Side-chain replacements in a nanobody against an Erysipelotrichaceae thioredoxin family protein

The target was a thioredoxin family protein from Erysipelotrichaceae: MKQIHTLEEVNQLKNSTKPVVFLWSANWCPDCLYLVPFLDQIEKDNPDFDFYKLDRDELLDEAIDQEILGIPSFTVFKNSKEIGRFVSKLRKTPQEIQEFLNSVKEA

The starting nanobody, numbered sequentially along its chain: EVQLVESGGGLVQPGRSLTLSCAASGFTVSDYVNGWYRQAPGKQRELVAAIVDERIYYADSVKGRFTISRDNAKNSIYLQMNSLRPEDTALYYCAAINLFANNYYWGQGTQVTVSS

Predicted structure:
């Protein structure tokens, strides 16, 4: 899963015609570390999305603008519009993430 | 050449203790998040414990029984496992992780079996 580092990259990717998933994370986050073994398979199982990971602390102004109130969290953009979010302080299981992505795809 | 090598696993009776060791070569462990994961047969790999800078995390299932530590001089990570239970039976993996550099280093694992 590719990392992005700059607001310019975020803004360019939001414009994508293919849905883009932003995974908001941090190295100090145990629930983010919980997901590490599952991330490659989640990306592989969902080829209709492009996945990028973001350090919440590195991109703090964007995290505030997207109202990322907890991590790990997911936001999905297409054509400069947010089309989904799975934002909370709670641990997220691979099954819950897959169900979220299915709901975004069906909308 | 980057390696993590786990050792210290074995067969032990319930209520006993084991110490797992993880020796790193080719990189400095303190530059990464250091963690222990485990995978029981037919289960998904789960996080057991992690050191993030000066912060320590434990999974609820092991809290109070397991202790993670790091020795920077030996470039090594340890997991002290006390009061072992049959449900602790798993392949234990040492990890060195940076979520933002795609640098995930895993050992091959050391087996812990808790059985009478």
């Amino acid at each position: 899963m590719k990392q992005i580092h700059t607001l310019e990259e975020v803004n360019q990717l939001k414009n994508s015609t293919k849905p883009v998933v932003f995974l908001w994370s941090a190295n100090w986050c145990p629930d983010c570390l919980y997901l590490v073994p599952f991330l490659d398979q989640i990306e592989k199982d969902n080829p209709d999305f492009d996945f990028y990971k973001l350090d919440r602390d590195e991109l703090l102004d964007e995290a505030i603008d997207q109202e990322i109130l907890g991590i790990p969290s997911f936001t999905v953009f297409k054509n400069s519009k947010e089309i989904g979010r799975f934002v909370s302080k709670l641990r997220k299981t691979p099954q819950e993430i897959q169900e979220f992505l299915n709901s975004v795809k069906e909308a | 050449e980057v390696q993590l090598v786990e050792s210290g696993g074995g067969l032990v009776q319930p209520g006993r203790s084991l110490t797992l060791s993880c020796a790193a070569s080719g990189f400095t462990v303190s530059d990464y998040v250091n963690g222990w994961y485990r995978q029981a047969p037919g289960k998904q790999r789960e996080l057991v414990a992690a050191i993030v800078d000066e912060r320590i995390y434990y999974a609820d299932s092991v809290k109070g029984r397991f202790t993670i530590s790091r020795d920077n001089a030996k470039n090594s990570i340890y997991l002290q496992m006390n009061s072992l239970r049959p449900e602790d039976t798993a392949l234990y993996y040492c990890a060195a992780i940076n979520l933002f550099a795609n640098n995930y280093y895993w050992g091959q694992g050391t087996q812990v079996t808790v059985s009478s």

Every structure and binding effect described here was predicted by computer, not measured.

Trial 1, N98→Y in CDR3, underperformed the starting design in silico by a wide margin. The asparagine had hydrogen-bonded to target N27, but the tyrosine variant could not be placed reliably on the target, so its contacts were unknown. A large ring may not have fitted where the small amide sat. The starting design remained the parent, meaning the best design so far and the basis for the next replacement.

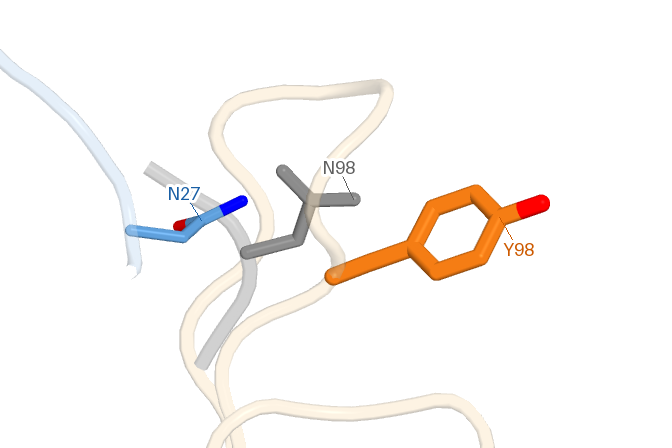
N98→Y near target N27, overlaid on the parent's pose, with the old side chain gray, the new one orange and target residues blue. These views use one predicted model apiece and draw its polar contacts as dashes; the text follows the consensus of the predictions, so the two can differ.

Trial 2 made V33→F in CDR1 and also underperformed heavily in silico. Valine had rested against target N27 and L33, whereas phenylalanine left no dependable model of the complex. The likely reading was that this spot had room for only a small side chain.

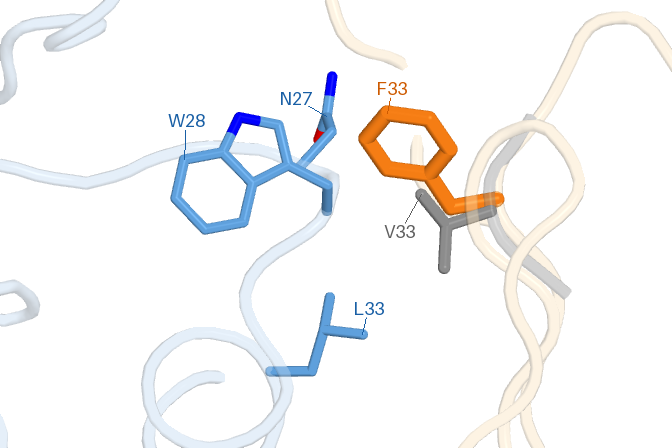
V33→F overlaid on the parent's pose, with target N27, W28 and L33.

In trial 3, Y57→V in CDR2 underperformed the parent in silico. Tyrosine had lain against target P30 and hydrogen-bonded to target R91. The variant's binding geometry was uncertain, but valine has neither a broad ring to cover a proline nor a hydroxyl, so it probably could not do both jobs.

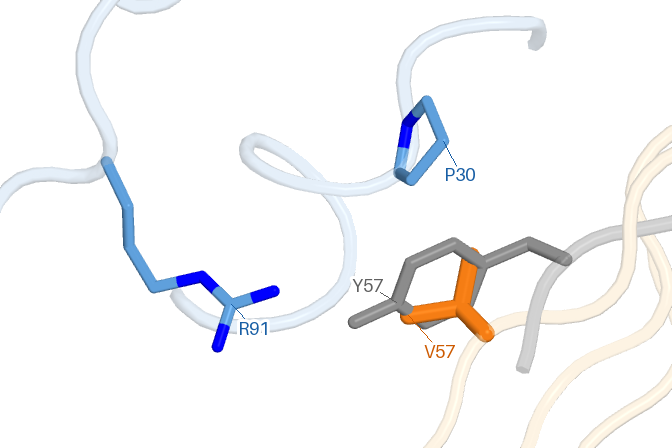
Y57→V with target P30 and R91.

Trial 4, A101→I in CDR3, underperformed in silico. Alanine had only grazed target Q3, and no trustworthy placement emerged for the isoleucine variant. So slight a contact did not explain the loss.

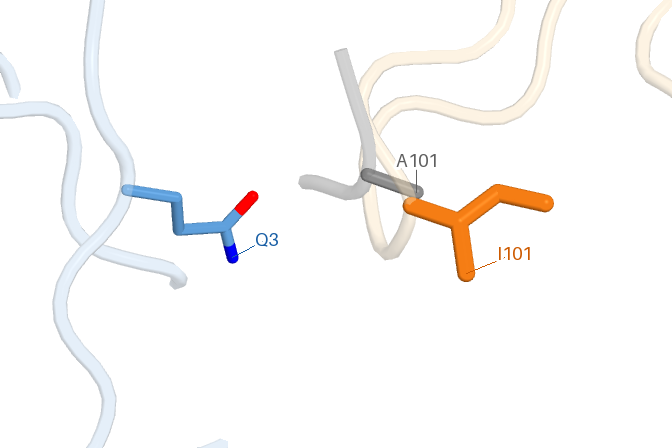
A101→I beside target Q3.

With F100→R in CDR3, trial 5 far outperformed the parent in silico. Phenylalanine had sat against target Q3, S25, A26, N27, L54 and D55, a largely polar setting for a hydrophobic ring. Arginine lay along target D55 and E58 and formed a salt bridge with D55. Elsewhere, binder N102 came into contact with target Q3, and the backbone of binder L99 lost its hydrogen bond to target K53. Matching the charge of this acidic patch apparently counted for more than the ring's broad coverage, and R100 was carried forward.

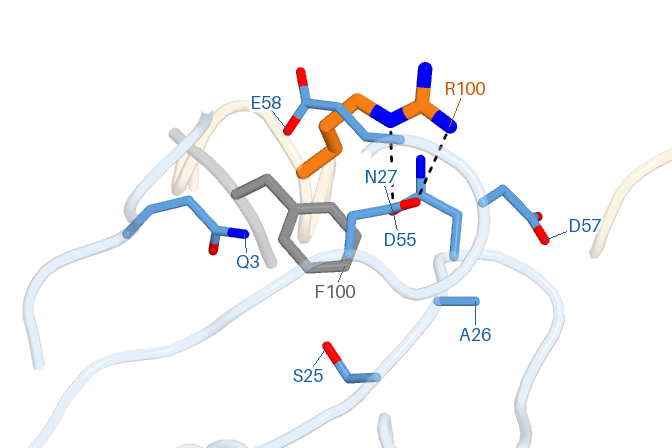
F100→R with target Q3, N27, D55, E58 and their neighbors.

Trial 6 put L99→D into CDR3 of the new parent and underperformed it badly in silico. Leucine had touched target N27 and L33, with a backbone hydrogen bond to N27. Aspartate kept that bond and added a hydrogen bond to target S25 and a salt bridge to target K53, but gave up the leucine's packing. Binder L47 also lost contact with target Y34, and binder N98 its bond to N27. The salt bridge may not have repaid the cost of stripping water from a carboxylate.

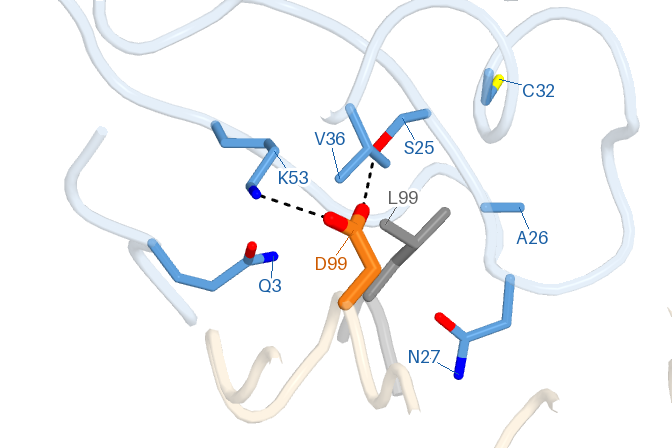
L99→D among target S25, A26, N27 and K53.

V33→T, in trial 7, outperformed the parent in silico. Valine had simply leaned on target N27 and L33. Threonine, which has nearly the same shape, kept the L33 contact and hydrogen-bonded to the backbone of N27, and binder R100 gained a backbone hydrogen bond to N27 as well. The benefit plausibly came from adding a polar partner without adding bulk. The parent now carried V33→T/F100→R.

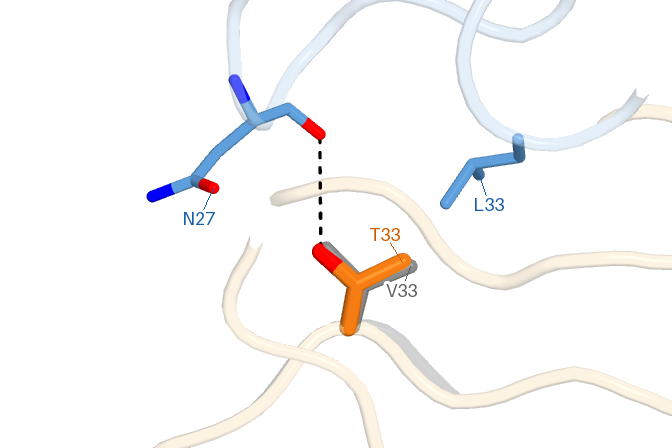
V33→T with target N27 and L33.

Trial 8, I97→V in CDR3, underperformed in silico. Both side chains touched target L33, and binder L99 even picked up a contact with target C32, so the contacts offered no clear cause. Being one carbon smaller, valine may have filled the space beside L33 less snugly.

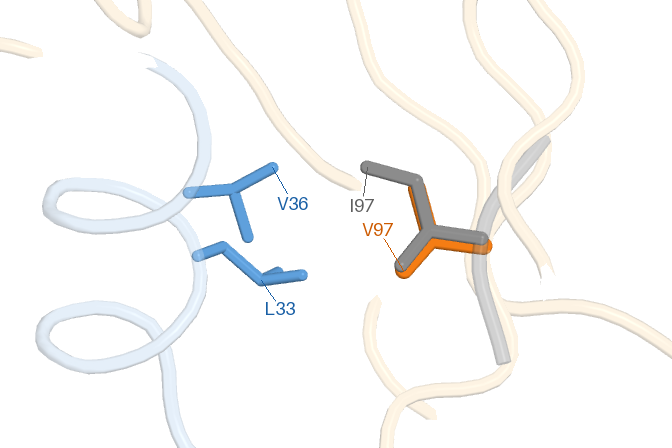
I97→V with target L33 and V36.

The replacement in trial 9 was R100→V, which underperformed the parent in silico. Valine still touched target D55, but the salt bridge, the contact with target E58 and the backbone hydrogen bond to target N27 were gone. A short hydrocarbon seemed a poor partner for this acidic surface.

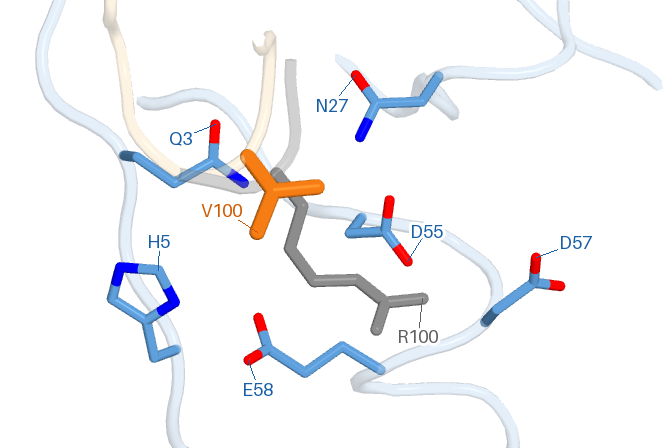
R100→V with target N27, D55, D57 and E58.

Trial 10 made N102→Q in CDR3 and underperformed sharply in silico. Asparagine had hydrogen-bonded to the backbone of target M1 and to target K53 while resting on target Q3. Glutamine preserved the M1 and Q3 interactions but not the bond to K53. The two residues carry the same amide, which suggested that an extra methylene was enough to put it out of position.

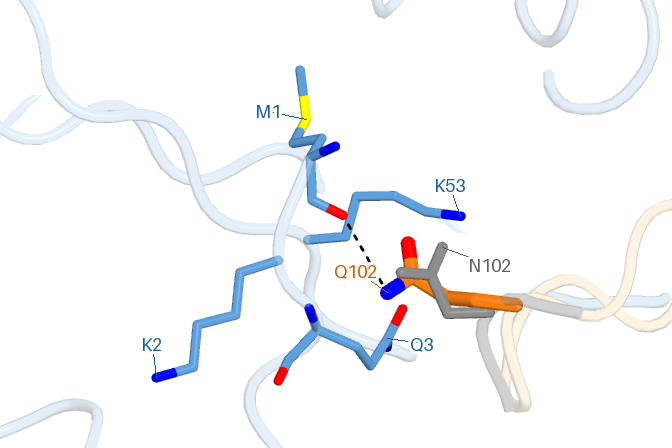
N102→Q with target M1, K2, Q3 and K53.

In trial 11, L99→T greatly underperformed the parent in silico. Threonine kept the backbone hydrogen bond to target N27 and bonded to it through its side chain too, but lost leucine's packing against N27 and target L33. Binder R100 lost its backbone bond to N27 and binder N102 its bond to target M1, although binder Y104 gained contact with target K53. The smaller residue may have unsettled the neighboring stretch of CDR3.

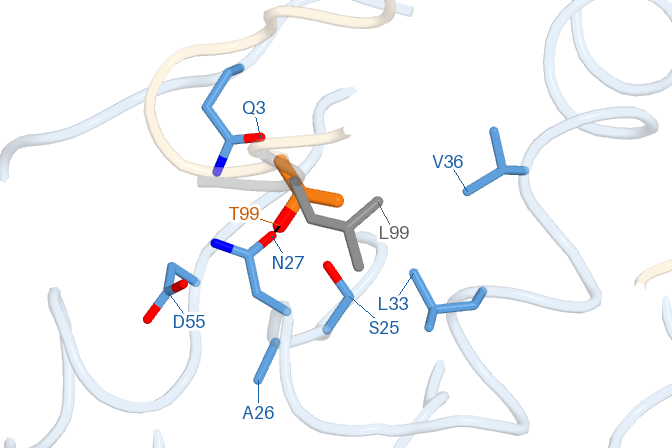
L99→T with target A26, N27, L33 and surrounding residues.

R100→Q was trial 12, and it underperformed by a large margin in silico. Glutamine lay against target D55 and hydrogen-bonded to target E58, but lacked arginine's salt bridge to D55 and backbone bond to target N27. A neutral hydrogen-bonding group apparently could not stand in for the positive charge.

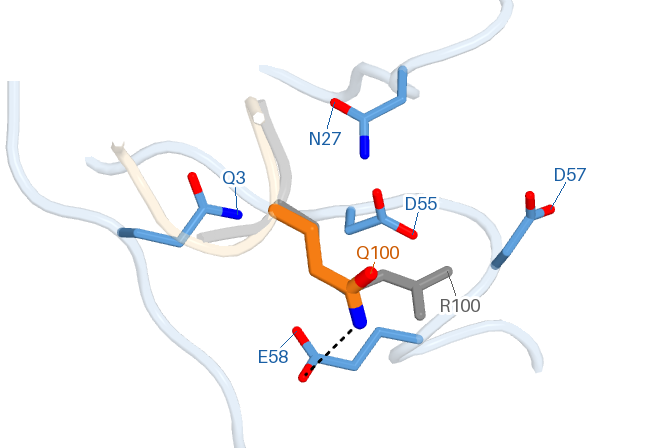
R100→Q with target Q3, N27, D55, D57 and E58.

Trial 13, V52→E in CDR2, outperformed the parent in silico. Like valine, glutamate rested on target W28, and it formed no salt bridge. The differences lay around it: binder T33 and A50 now reached W28, and binder framework residue Y37 packed against target L33, while binder N98 lost its hydrogen bond to target N27. The gain may therefore have reflected closer seating around the tryptophan more than the new charge. The parent became V33→T/V52→E/F100→R.

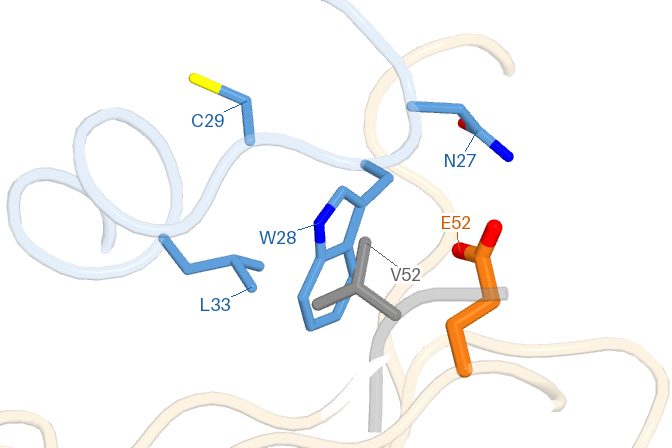
V52→E with target N27, W28, C29 and L33.

With L99→I, trial 14 performed about the same as the parent in silico. Leucine had contacted target A26, N27 and L33, whereas isoleucine met target C32 and V36 and retained the backbone bond to N27. Binder N98 regained its bond to N27, and binder W106 shifted from target V36 to P37. A residue of equal size seemed to trade one set of contacts for a comparable one, and the parent kept L99.

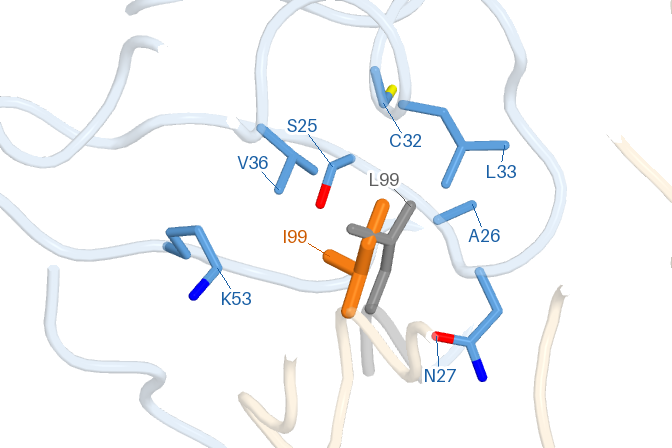
L99→I with target A26, N27, C32, L33 and V36.

Trial 15 repeated R100→Q, now on the parent containing E52, and underperformed in silico. Glutamine touched only target D55, without the salt bridge. The backbone hydrogen bond of binder L99 switched from target N27 to K53, binder N102 lost contact with target Q3, and binder W106 moved from target V36 to P37. The penalty was smaller than in trial 12, but both backgrounds pointed to the value of arginine's charge.

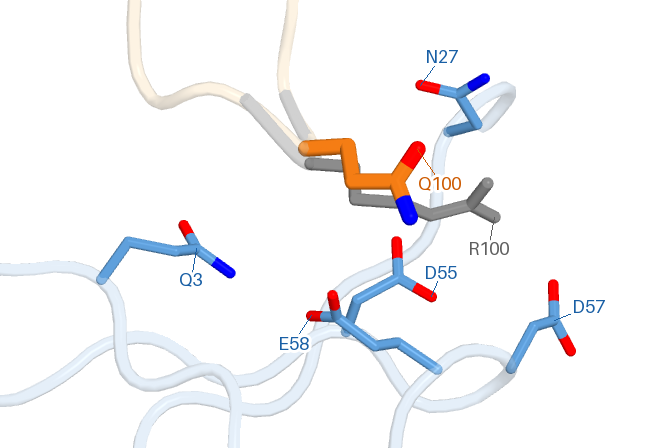
R100→Q with target N27, D55, E58 and nearby residues.

In trial 16, E52→M roughly matched the parent in silico and was not carried forward. Methionine kept the contact with target W28 and also reached target N27, as did binder R100. That an uncharged side chain served equally well argued against a need for negative charge here.

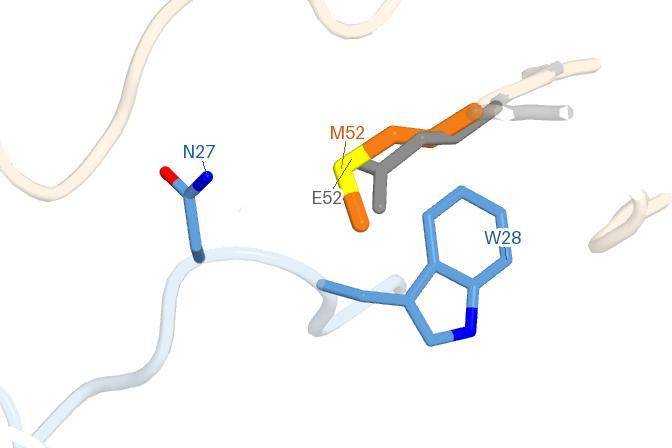
E52→M beside target N27 and W28.

R100→H, in trial 17, underperformed the parent in silico. Histidine stayed against target D55 and E58, but made a hydrogen bond to D55 in place of the salt bridge. Binder positions 99 and 100 lost their backbone bonds to target N27, and binder W106 its contact with target V36. Histidine is shorter than arginine and mostly uncharged at neutral pH, which probably made it an incomplete substitute.

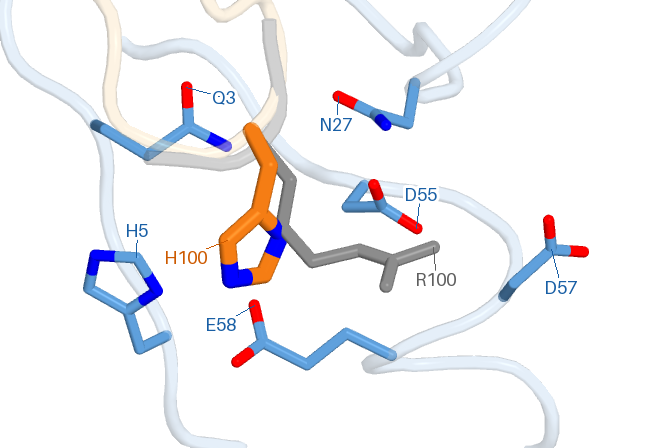
R100→H with target H5, N27, D55, D57 and E58.

Trial 18 made E52→N and came out about level with the parent in silico, so E52 stayed. Asparagine also rested on target W28. Binder R100 exchanged its contact with target E58 for one with N27, binder L99 lost its backbone bond to N27, and binder W106 moved from target V36 to P37. Glutamate, methionine and asparagine all lack valine's branch next to the backbone, which may have been what mattered.

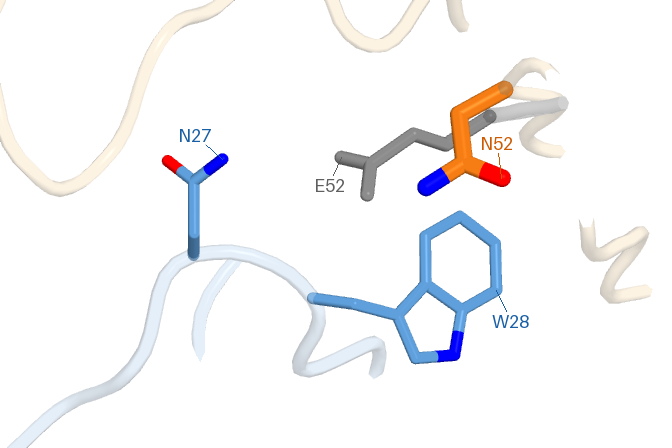
E52→N beside target N27 and W28.

In trial 19, L99→Q was roughly on a par with the parent in silico and was not kept. Glutamine held the backbone bond to target N27 and replaced leucine's packing with hydrogen bonds to target S25 and the backbone of target A26, while binder W106 lost contact with target V36. Position 99 thus did not appear to require a hydrophobic residue, provided the side chain was neutral and large enough.

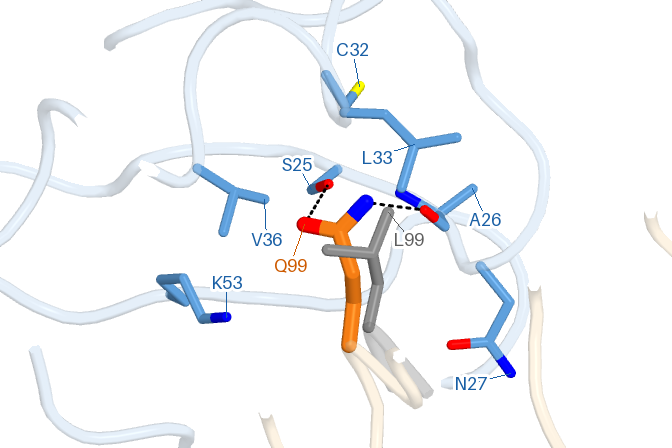
L99→Q with target S25, A26, N27 and L33.

The best design overall was V33→T/V52→E/F100→R, which far outperformed the starting design in silico and had a confidently predicted interface.

Its sequence: EVQLVESGGGLVQPGRSLTLSCAASGFTVSDYTNGWYRQAPGKQRELVAAIEDERIYYADSVKGRFTISRDNAKNSIYLQMNSLRPEDTALYYCAAINLRANNYYWGQGTQVTVSS

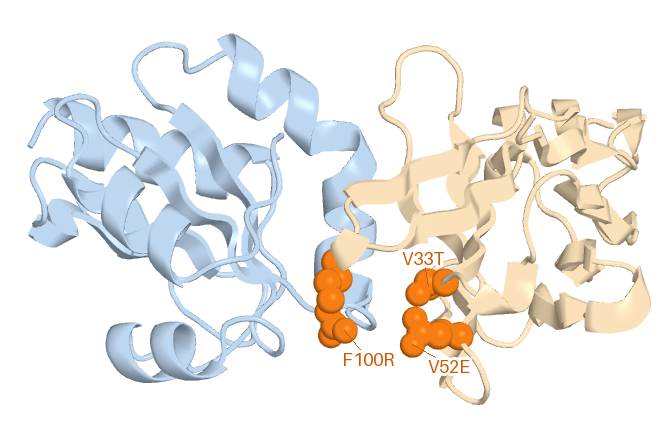
The whole final complex, with the target pale blue, the binder pale orange and the side chains of V33→T/V52→E/F100→R as orange spheres.

The predictions favored a binder that covered target W28 and the helical surface from P30 to F38. Binder T33, A50, E52, R55 and Y57 gathered around W28, with Y57 also meeting target P30 and R91. Framework residues Y37, Q44, R45, L47 and W106 lay along the helical surface, together with I97 and Y104 of CDR3. The CDR3 loop also supplied polar partners for target N27, K53 and D55.

On the binder, the preferred residue at 100 was arginine, long and positively charged opposite target D55 and E58. Position 33 did best with a small side chain able to hydrogen-bond, and 102 with asparagine. Position 99 accepted a neutral, medium-sized residue (leucine, isoleucine or glutamine), and 52 accepted glutamate, methionine or asparagine. The choices to avoid, by these predictions, were aromatic rings at 33 or 98, a bulkier residue at 101, a longer amide at 102, valine at 52, 57 or 97, aspartate or threonine at 99, and loss of the positive charge at 100.